How does an antibody grip a largely helical surface crowded with both positive and negative charges? That is the problem posed by this site on a bacterial dihydroneopterin aldolase/epimerase domain-containing protein. All structures and outcomes here are computer predictions of binding, not measurements.

Target: MEYLRLKGISRRVHIGLGSEKLKRVRIVVDVEMGVDAGEIGKTDDLSKGIDYRELHKEIFEEMDGEYTTIEALGYHIFQRIKDKFSPQHLSVIVKKPYPPLEGEVESAEVEFRL

Starting antibody Fv: VH: QVQLQESGAEVMKPGASVKISCKATGYPITDHVLEWVKQRPGHGLEWIGEIYPLFDSEYYNEKFKGKATFTADTSSNTAYMQLSSLTSEDSAVYYCARTKKRDSYWGQGTTLTVSS VL: DIELTQSPATLSVTPGDSVSLSCRASQSVSKFLHWYQQKSHESPRLLIKYASELMSGIPSRFSGSGSGTDFTLSINSVETEDFGMYFCQQSKGRPYTFGGGTKLEIK

A model of the two together, with the target as the first chain:
Amino acid sequence: MEYLRLKGISRRVHIGLGSEKLKRVRIVVDVEMGVDAGEIGKTDDLSKGIDYRELHKEIFEEMDGEYTTIEALGYHIFQRIKDKFSPQHLSVIVKKPYPPLEGEVESAEVEFRL
Amino acid sequence: QVQLQESGAEVMKPGASVKISCKATGYPITDHVLEWVKQRPGHGLEWIGEIYPLFDSEYYNEKFKGKATFTADTSSNTAYMQLSSLTSEDSAVYYCARTKKRDSYWGQGTTLTVSS
Amino acid sequence: DIELTQSPATLSVTPGDSVSLSCRASQSVSKFLHWYQQKSHESPRLLIKYASELMSGIPSRFSGSGSGTDFTLSINSVETEDFGMYFCQQSKGRPYTFGGGTKLEIK
Repeated sequence: MEYLRLKGISRRVHIGLGSEKLKRVRIVVDVEMGVDAGEIGKTDDLSKGIDYRELHKEIFEEMDGEYTTIEALGYHIFQRIKDKFSPQHLSVIVKKPYPPLEGEVESAEVEFRL
Repeated sequence: QVQLQESGAEVMKPGASVKISCKATGYPITDHVLEWVKQRPGHGLEWIGEIYPLFDSEYYNEKFKGKATFTADTSSNTAYMQLSSLTSEDSAVYYCARTKKRDSYWGQGTTLTVSS
Repeated sequence: DIELTQSPATLSVTPGDSVSLSCRASQSVSKFLHWYQQKSHESPRLLIKYASELMSGIPSRFSGSGSGTDFTLSINSVETEDFGMYFCQQSKGRPYTFGGGTKLEIK
């Protein structure tokens, strides 16, 4: 089993209630998939495994949506990846950098694991 | 407002090459994949492939490898598809399209006629 | 390649009828199934994305259902502007593929 990671996917996302106040918030996403991808390594043929550019496209597709919470965003990213790629192992981490908390917290994170 | 404007109809001879353009307005073409679709009467719709300019990458349906070549020019915000070694089977309407979760935009179609 | 089979090939109805169009995939596409309408001499128009998500500006008489291999597009009370071709498309696996279409025509 081989692990494919996309880390630090950063985009401004609509997080919040109602259309009147939707201000885009910077969100960072890390994804890790466990896949049986030995065929790419053996053949140098992208059609024989998971293309990380396709994974990136799917993550961006969910990040274009509108959500109330980062948990909802993370859940939808997680479910989309599961449904499209059927990975053996999956971790999706959604991060909100420097949340409005006292003490200069570096990030608030939610993780979904398979 | 997003728009995709394709180049005009083409009449070509067998063996020639043609380059169809798809000019995007309302978004940078680096923001999303652009897809190309072929439609022949009686054969429905065929997905030719996609170009993802952000990664300077293309994916071709195996049926069209060697037939179609995708390029993009980010300075003019225009994508291109070149069709080579034309035959009568290449006579069709060709669409460029950008489909996202919340919206979908299609070019008006480019009619290609290949005849001797 | 994932094959999509649409049925029926032609559906003749009177305005006001309610109809259902079927799309079957040769293997699971999960919810990565989309419905297009194409009227004569026009570009395809996306009606429903991800099996059941109605696109902005599409009338509520259109709805979609299904997951996996069996999908349905429903039109409640067909209007005269609804006549034309309907295609399903899968985006689960590349190459993405279209069904052969269903022609909705006036009886």

Numbering is sequential along each chain. HC and LC mark the antibody's heavy and light chains, and unmarked residues belong to the target. Each mutant is made from and compared with the reference, the best design so far.

## Mutant 1

HC Tyr52 hydrogen-bonds to His56, HC Phe55 packs against Arg53 and His56, LC Phe32 against Arg80, Asp83 and Lys84, and LC Tyr96 hydrogen-bonds to Lys57. What follows from HC Tyr52→Asp, HC Phe55→Tyr, LC Phe32→Tyr and LC Tyr96→Met?

Result: The mutant is predicted to bind far worse, with no reliable placement on the target. Removing two hydrogen-bonding rings may be responsible, though no mutation is isolated.

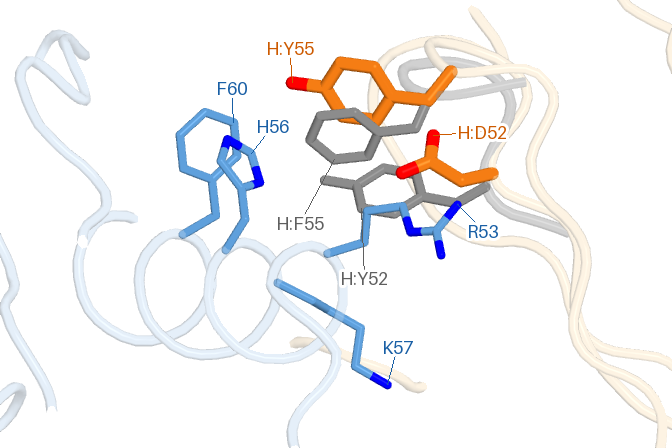
HC Phe55→Tyr and HC Tyr52→Asp, overlaid on the reference pose near Arg53, His56, Lys57 and Phe60, with old side chains gray, new ones orange and target residues blue. Dashes in these pictures mark polar contacts in a single prediction; the description keeps to bonds found in a majority of the models.

## Mutant 2

LC Ser91 hydrogen-bonds through its backbone to Lys84, which LC Lys92 also touches. How do LC Ser91→Phe and LC Lys92→Glu fare?

Result: They are expected to reduce affinity sharply, and the docking is again uncertain. The ring may crowd the loop, or nearby Asp83 may repel the glutamate.

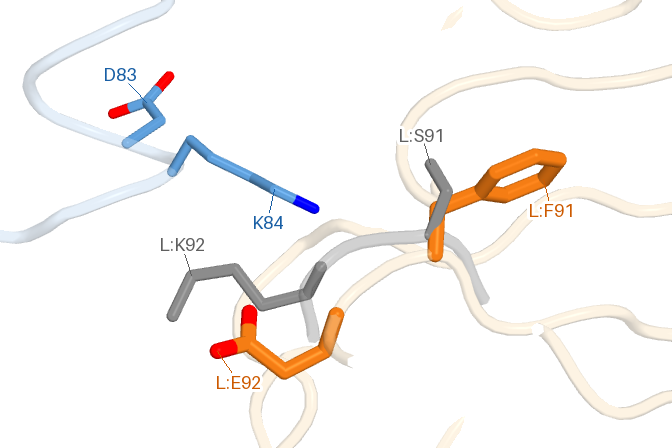
LC Lys92→Glu and LC Ser91→Phe beside Asp83 and Lys84.

## Mutant 3

HC Arg102 hydrogen-bonds to the Asp64 backbone and forms a salt bridge with Glu66, while LC Phe32 covers Arg80, Asp83 and Lys84. What do HC Arg102→Asn and LC Phe32→Ser do?

Result: The pair is predicted to be neutral. The asparagine makes no lasting contact and the serine only grazes the target. New bonds, from HC His32 to Arg11 and HC Arg98 to Asp64, may compensate.

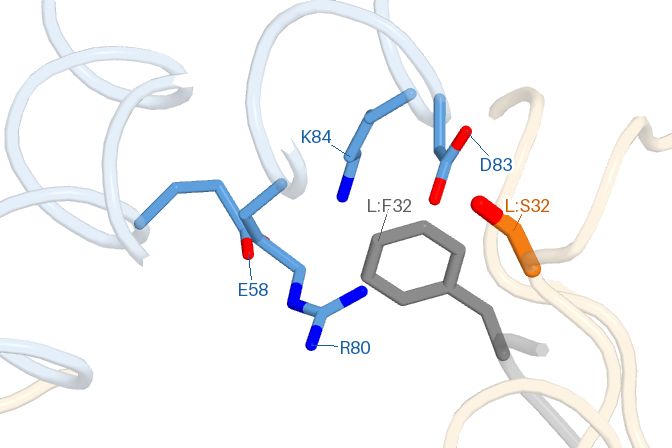
LC Phe32→Ser with Glu58, Arg80, Asp83 and Lys84.

## Mutant 4

HC Val33 rests against Lys57, and LC Phe32 against Arg80, Asp83 and Lys84. What happens with HC Val33→Leu and LC Phe32→His?

Result: Predicted affinity is about unchanged. Both replacements keep their partners. Lys57 loses its bonds to HC Glu50 and LC Tyr96, perhaps offset by new hydrogen bonds to Arg53.

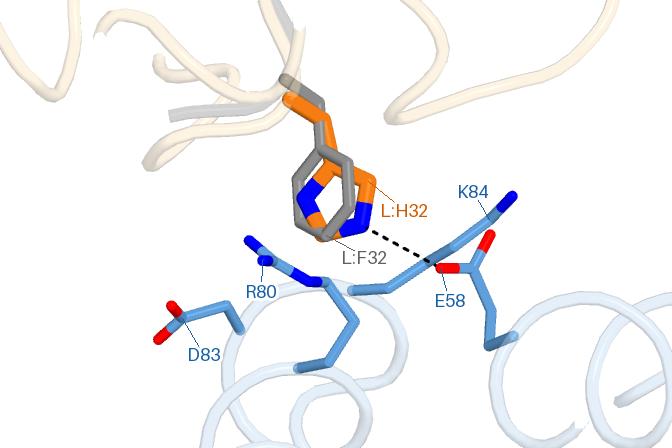
LC Phe32→His with Glu58, Arg80, Asp83 and Lys84.

## Mutant 5

HC Phe55 packs against Arg53 and His56. HC Lys100 pairs with Asp64 but lies near the like-charged Arg11. What is the effect of HC Phe55→Leu and HC Lys100→Ser?

Result: The mutant is predicted to bind better and becomes the reference. Leucine keeps the packing, and serine hydrogen-bonds to Asp64. The HC Asp31 backbone now bonds to Arg11, and HC Leu54 meets Phe60. Less repulsion and a closer fit may both contribute.

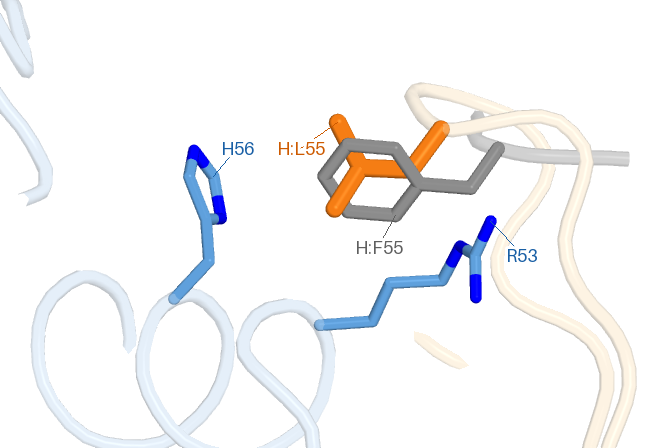
HC Phe55→Leu beside Arg53 and His56.

## Mutant 6

HC Ser57 touches Arg53, while HC Lys101 contacts Glu61 and Gly65 and pairs with Glu62. How do HC Ser57→Leu and HC Lys101→Arg compare?

Result: This mutant underperforms in silico. Leucine still touches Arg53 and arginine keeps the salt bridge. However, the contacts from HC Tyr52 to His56 and HC Asp31 to Arg11 disappear, a plausible cause.

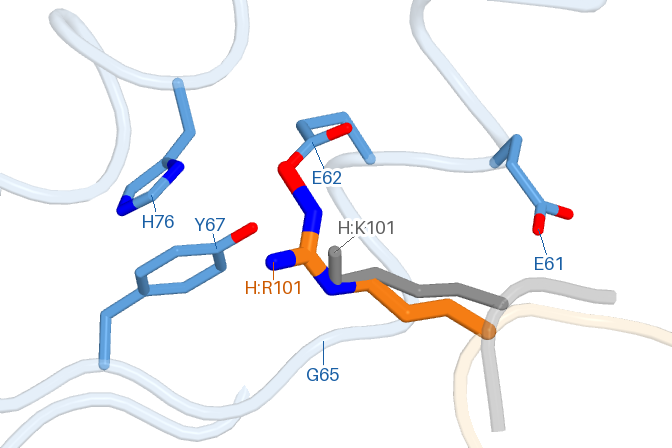
HC Lys101→Arg with Glu61, Glu62, Gly65, Tyr67 and His76.

## Mutant 7

The HC Asp31 backbone bonds to Arg11, and LC Phe32 covers Arg80, Asp83 and Lys84. What comes of HC Asp31→Arg and LC Phe32→Tyr?

Result: The combination is predicted to be deleterious. The new arginine loses contact, possibly repelled by Arg11, and the tyrosine no longer packs against Arg80.

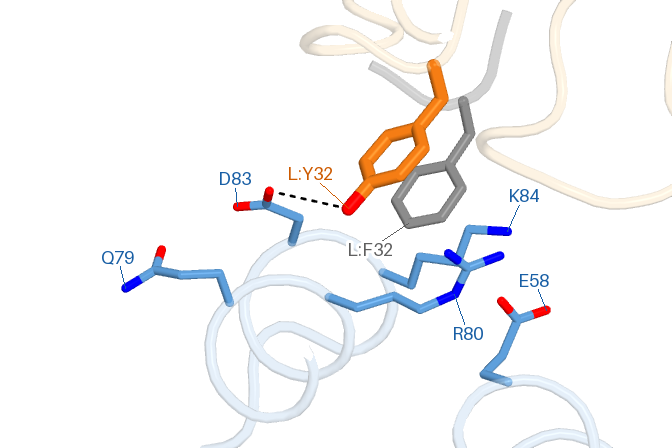
LC Phe32→Tyr with Glu58, Gln79, Arg80, Asp83 and Lys84.

## Mutant 8

HC Val33 touches Lys57, HC Lys101 pairs with Glu62, LC Ser30 grazes Asp83, and the LC Ser91 backbone bonds to Lys84. What about HC Val33→Thr, HC Lys101→Arg, LC Ser30→Phe and LC Ser91→Asn?

Result: Together they are expected to enhance affinity, and all four enter the reference. Those contacts persist, with arginine also reaching Asp64 and phenylalanine lying against Asp83. The added packing may help, but the credit cannot be divided.

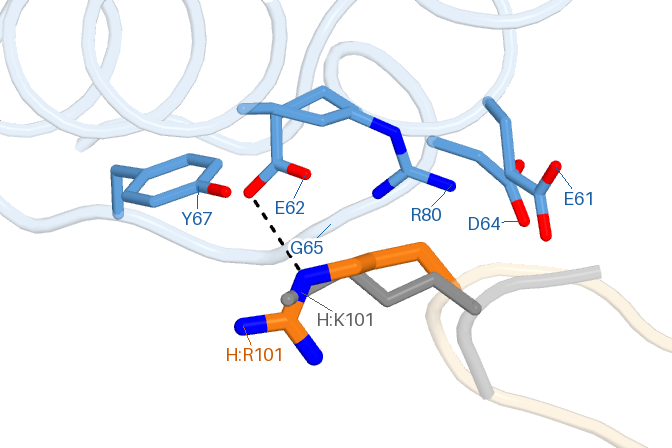
HC Lys101→Arg with Glu61, Glu62, Asp64, Gly65, Tyr67 and Arg80.

## Mutant 9

HC Leu55 contacts Arg53 and His56, HC Ser100 bonds to Asp64, HC Arg101 pairs with Glu62, and LC Phe30 covers Asp83. How do HC Leu55→Phe, HC Ser100→Gly, HC Arg101→Lys and LC Phe30→Asn perform?

Result: Binding is predicted to be worse. The restored phenylalanine and lysine keep those partners, but glycine loses the Asp64 bond and asparagine scarcely reaches Asp83. HC Leu54 also leaves Phe60, so several losses probably add up.

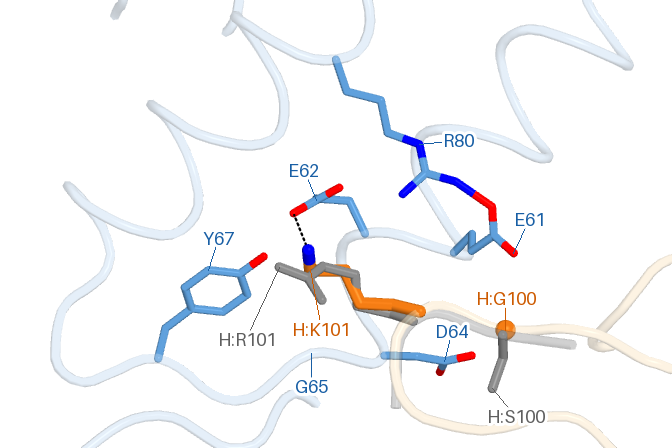
HC Arg101→Lys and HC Ser100→Gly with Glu61, Glu62, Asp64, Gly65 and Arg80.

## Mutant 10

HC Arg102 engages the loop from Asp64 to Glu66, and LC Tyr96 hydrogen-bonds to Lys57. What do HC Arg102→Lys and LC Tyr96→Arg bring?

Result: They are expected to reduce affinity. Lysine keeps the Glu66 salt bridge but loses the bond to the Asp64 backbone. Since mutant 3 tolerates losing HC Arg102, the likelier cause is the new positive charge beside Lys57.

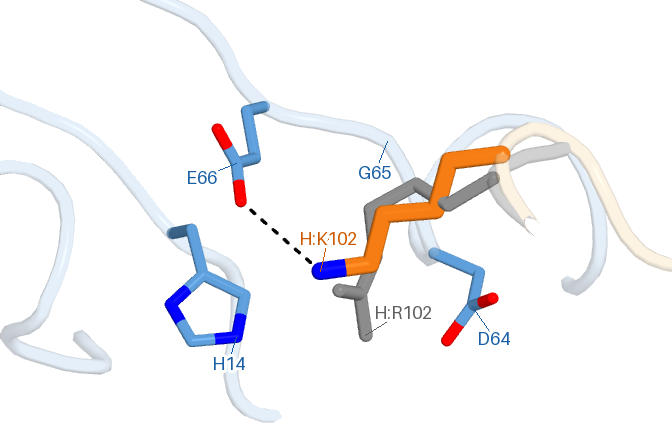
HC Arg102→Lys with His14, Asp64, Gly65 and Glu66.

## Mutant 11

HC Asp31 bonds to Arg11 through its backbone, and HC Leu55 packs against Arg53 and His56. What follows from HC Asp31→Lys and HC Leu55→Ile?

Result: The pair is predicted to be strongly deleterious. Isoleucine keeps both partners, whereas lysine loses contact. As in mutant 7, a positive charge facing Arg11 is the suspect, although neither mutant tests it alone.

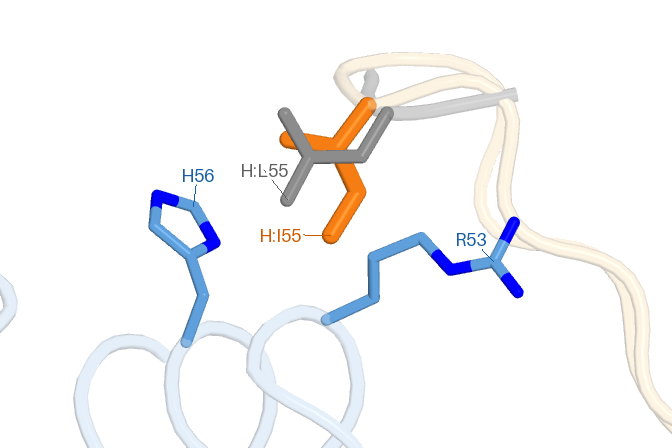
HC Leu55→Ile beside Arg53 and His56.

## Mutant 12

HC Asp56 grazes Arg53, and LC Phe30 lies against Asp83. How does the reference respond to HC Asp56→Glu and LC Phe30→Arg?

Result: The mutant is predicted to bind worse. Glutamate remains peripheral, while arginine keeps the packing and adds a salt bridge to Asp83. These contacts do not explain the decline.

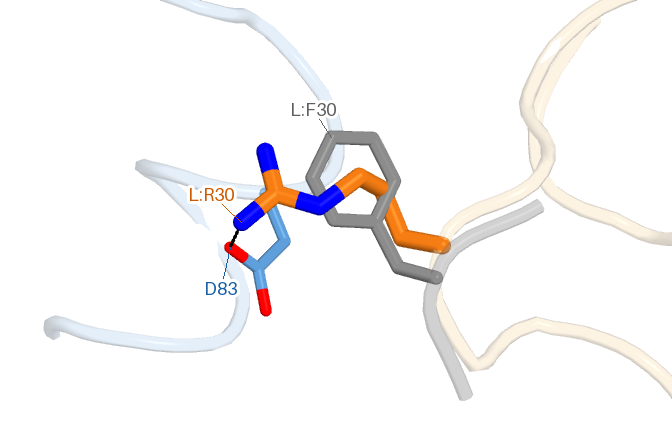
LC Phe30→Arg beside Asp83.

## Mutant 13

HC Ser100 hydrogen-bonds to Asp64, and LC Phe30 covers Asp83. What happens when HC Ser100→Asn accompanies LC Phe30→Arg?

Result: This mutant underperforms by a wide margin in silico. Asparagine keeps the hydrogen bond. Arginine pairs with Asp83 but no longer packs against it, and LC Phe32 leaves Arg80. An exposed salt bridge may be a poor substitute for ring packing.

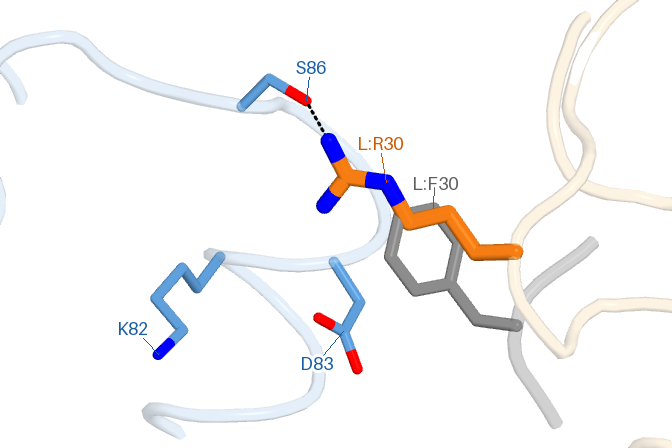
LC Phe30→Arg with Lys82, Asp83 and Ser86.

## Mutant 14

HC Thr99 only brushes Glu61, and LC Met55 has no lasting target contact. What is the effect of HC Thr99→Phe and LC Met55→Ala?

Result: They are predicted to be beneficial and are carried forward. Neither gains a contact. The HC Arg101 backbone bonds to Glu61, while HC Ser100 releases Asp64 and LC Lys92 releases Lys84. The contacts leave the gain unexplained, so it may reflect loop shape.

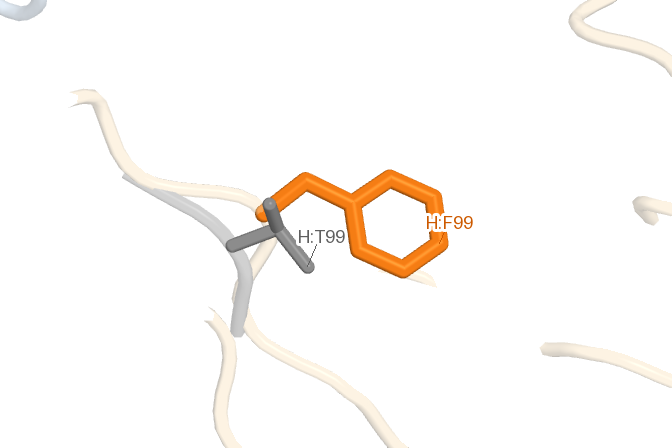
HC Thr99→Phe, with no target residue close enough to show.

## Mutant 15

HC Ser57 touches Arg53, while LC Arg94 pairs with Glu54 near the like-charged Lys57. How do HC Ser57→Leu and LC Arg94→His fare?

Result: Little change in affinity is expected, and the reference stays. Leucine packs against both Arg53 and Glu54, while histidine gives up the salt bridge but eases the repulsion. These effects may cancel.

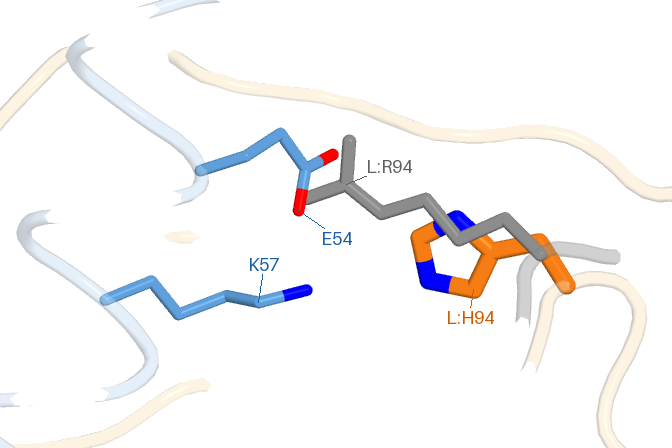
LC Arg94→His beside Glu54 and Lys57.

## The final design

Mutant 14 is the overall best, predicted to bind far better than the starting antibody, with a confidently modelled interface. It carries HC Val33→Thr, Phe55→Leu, Thr99→Phe, Lys100→Ser and Lys101→Arg, plus LC Ser30→Phe, Met55→Ala and Ser91→Asn.

Final sequence: VH: QVQLQESGAEVMKPGASVKISCKATGYPITDHTLEWVKQRPGHGLEWIGEIYPLLDSEYYNEKFKGKATFTADTSSNTAYMQLSSLTSEDSAVYYCARFSRRDSYWGQGTTLTVSS VL: DIELTQSPATLSVTPGDSVSLSCRASQSVFKFLHWYQQKSHESPRLLIKYASELASGIPSRFSGSGSGTDFTLSINSVETEDFGMYFCQQNKGRPYTFGGGTKLEIK

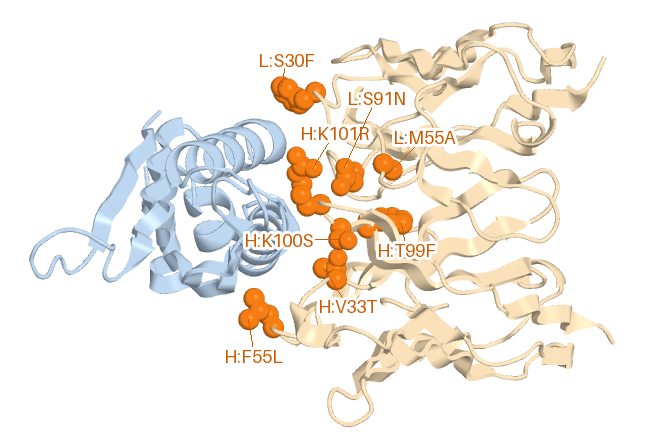
The final complex, with the target pale blue, the antibody pale orange and side chains that differ from the start as orange spheres.

## What the target wants

Because mutations always come in groups, these preferences are inferences. Along the helix from Arg53 to Phe60, the predictions favor tyrosine at HC 52 and LC 96 for hydrogen bonding, leucine at HC 54 and 55 for packing, and HC Glu50 opposite Lys57.

The acidic stretch from Glu61 to Glu66 suits HC His32 and arginines at HC 101 and 102, although the latter can be lost. Near Arg11, the predictions favor aspartate at HC 31 and a small, neutral serine at HC 100. Around Asp83 and Lys84, they favor phenylalanine at LC 30 and a small polar residue at LC 91, while LC 32 is more forgiving. HC Phe99 with LC Ala55 appears to help indirectly.

They disfavor positive charge at HC 31 or LC 96, arginine at LC 30, phenylalanine with glutamate at LC 91 and 92, and removing both hydrogen-bonding tyrosines together.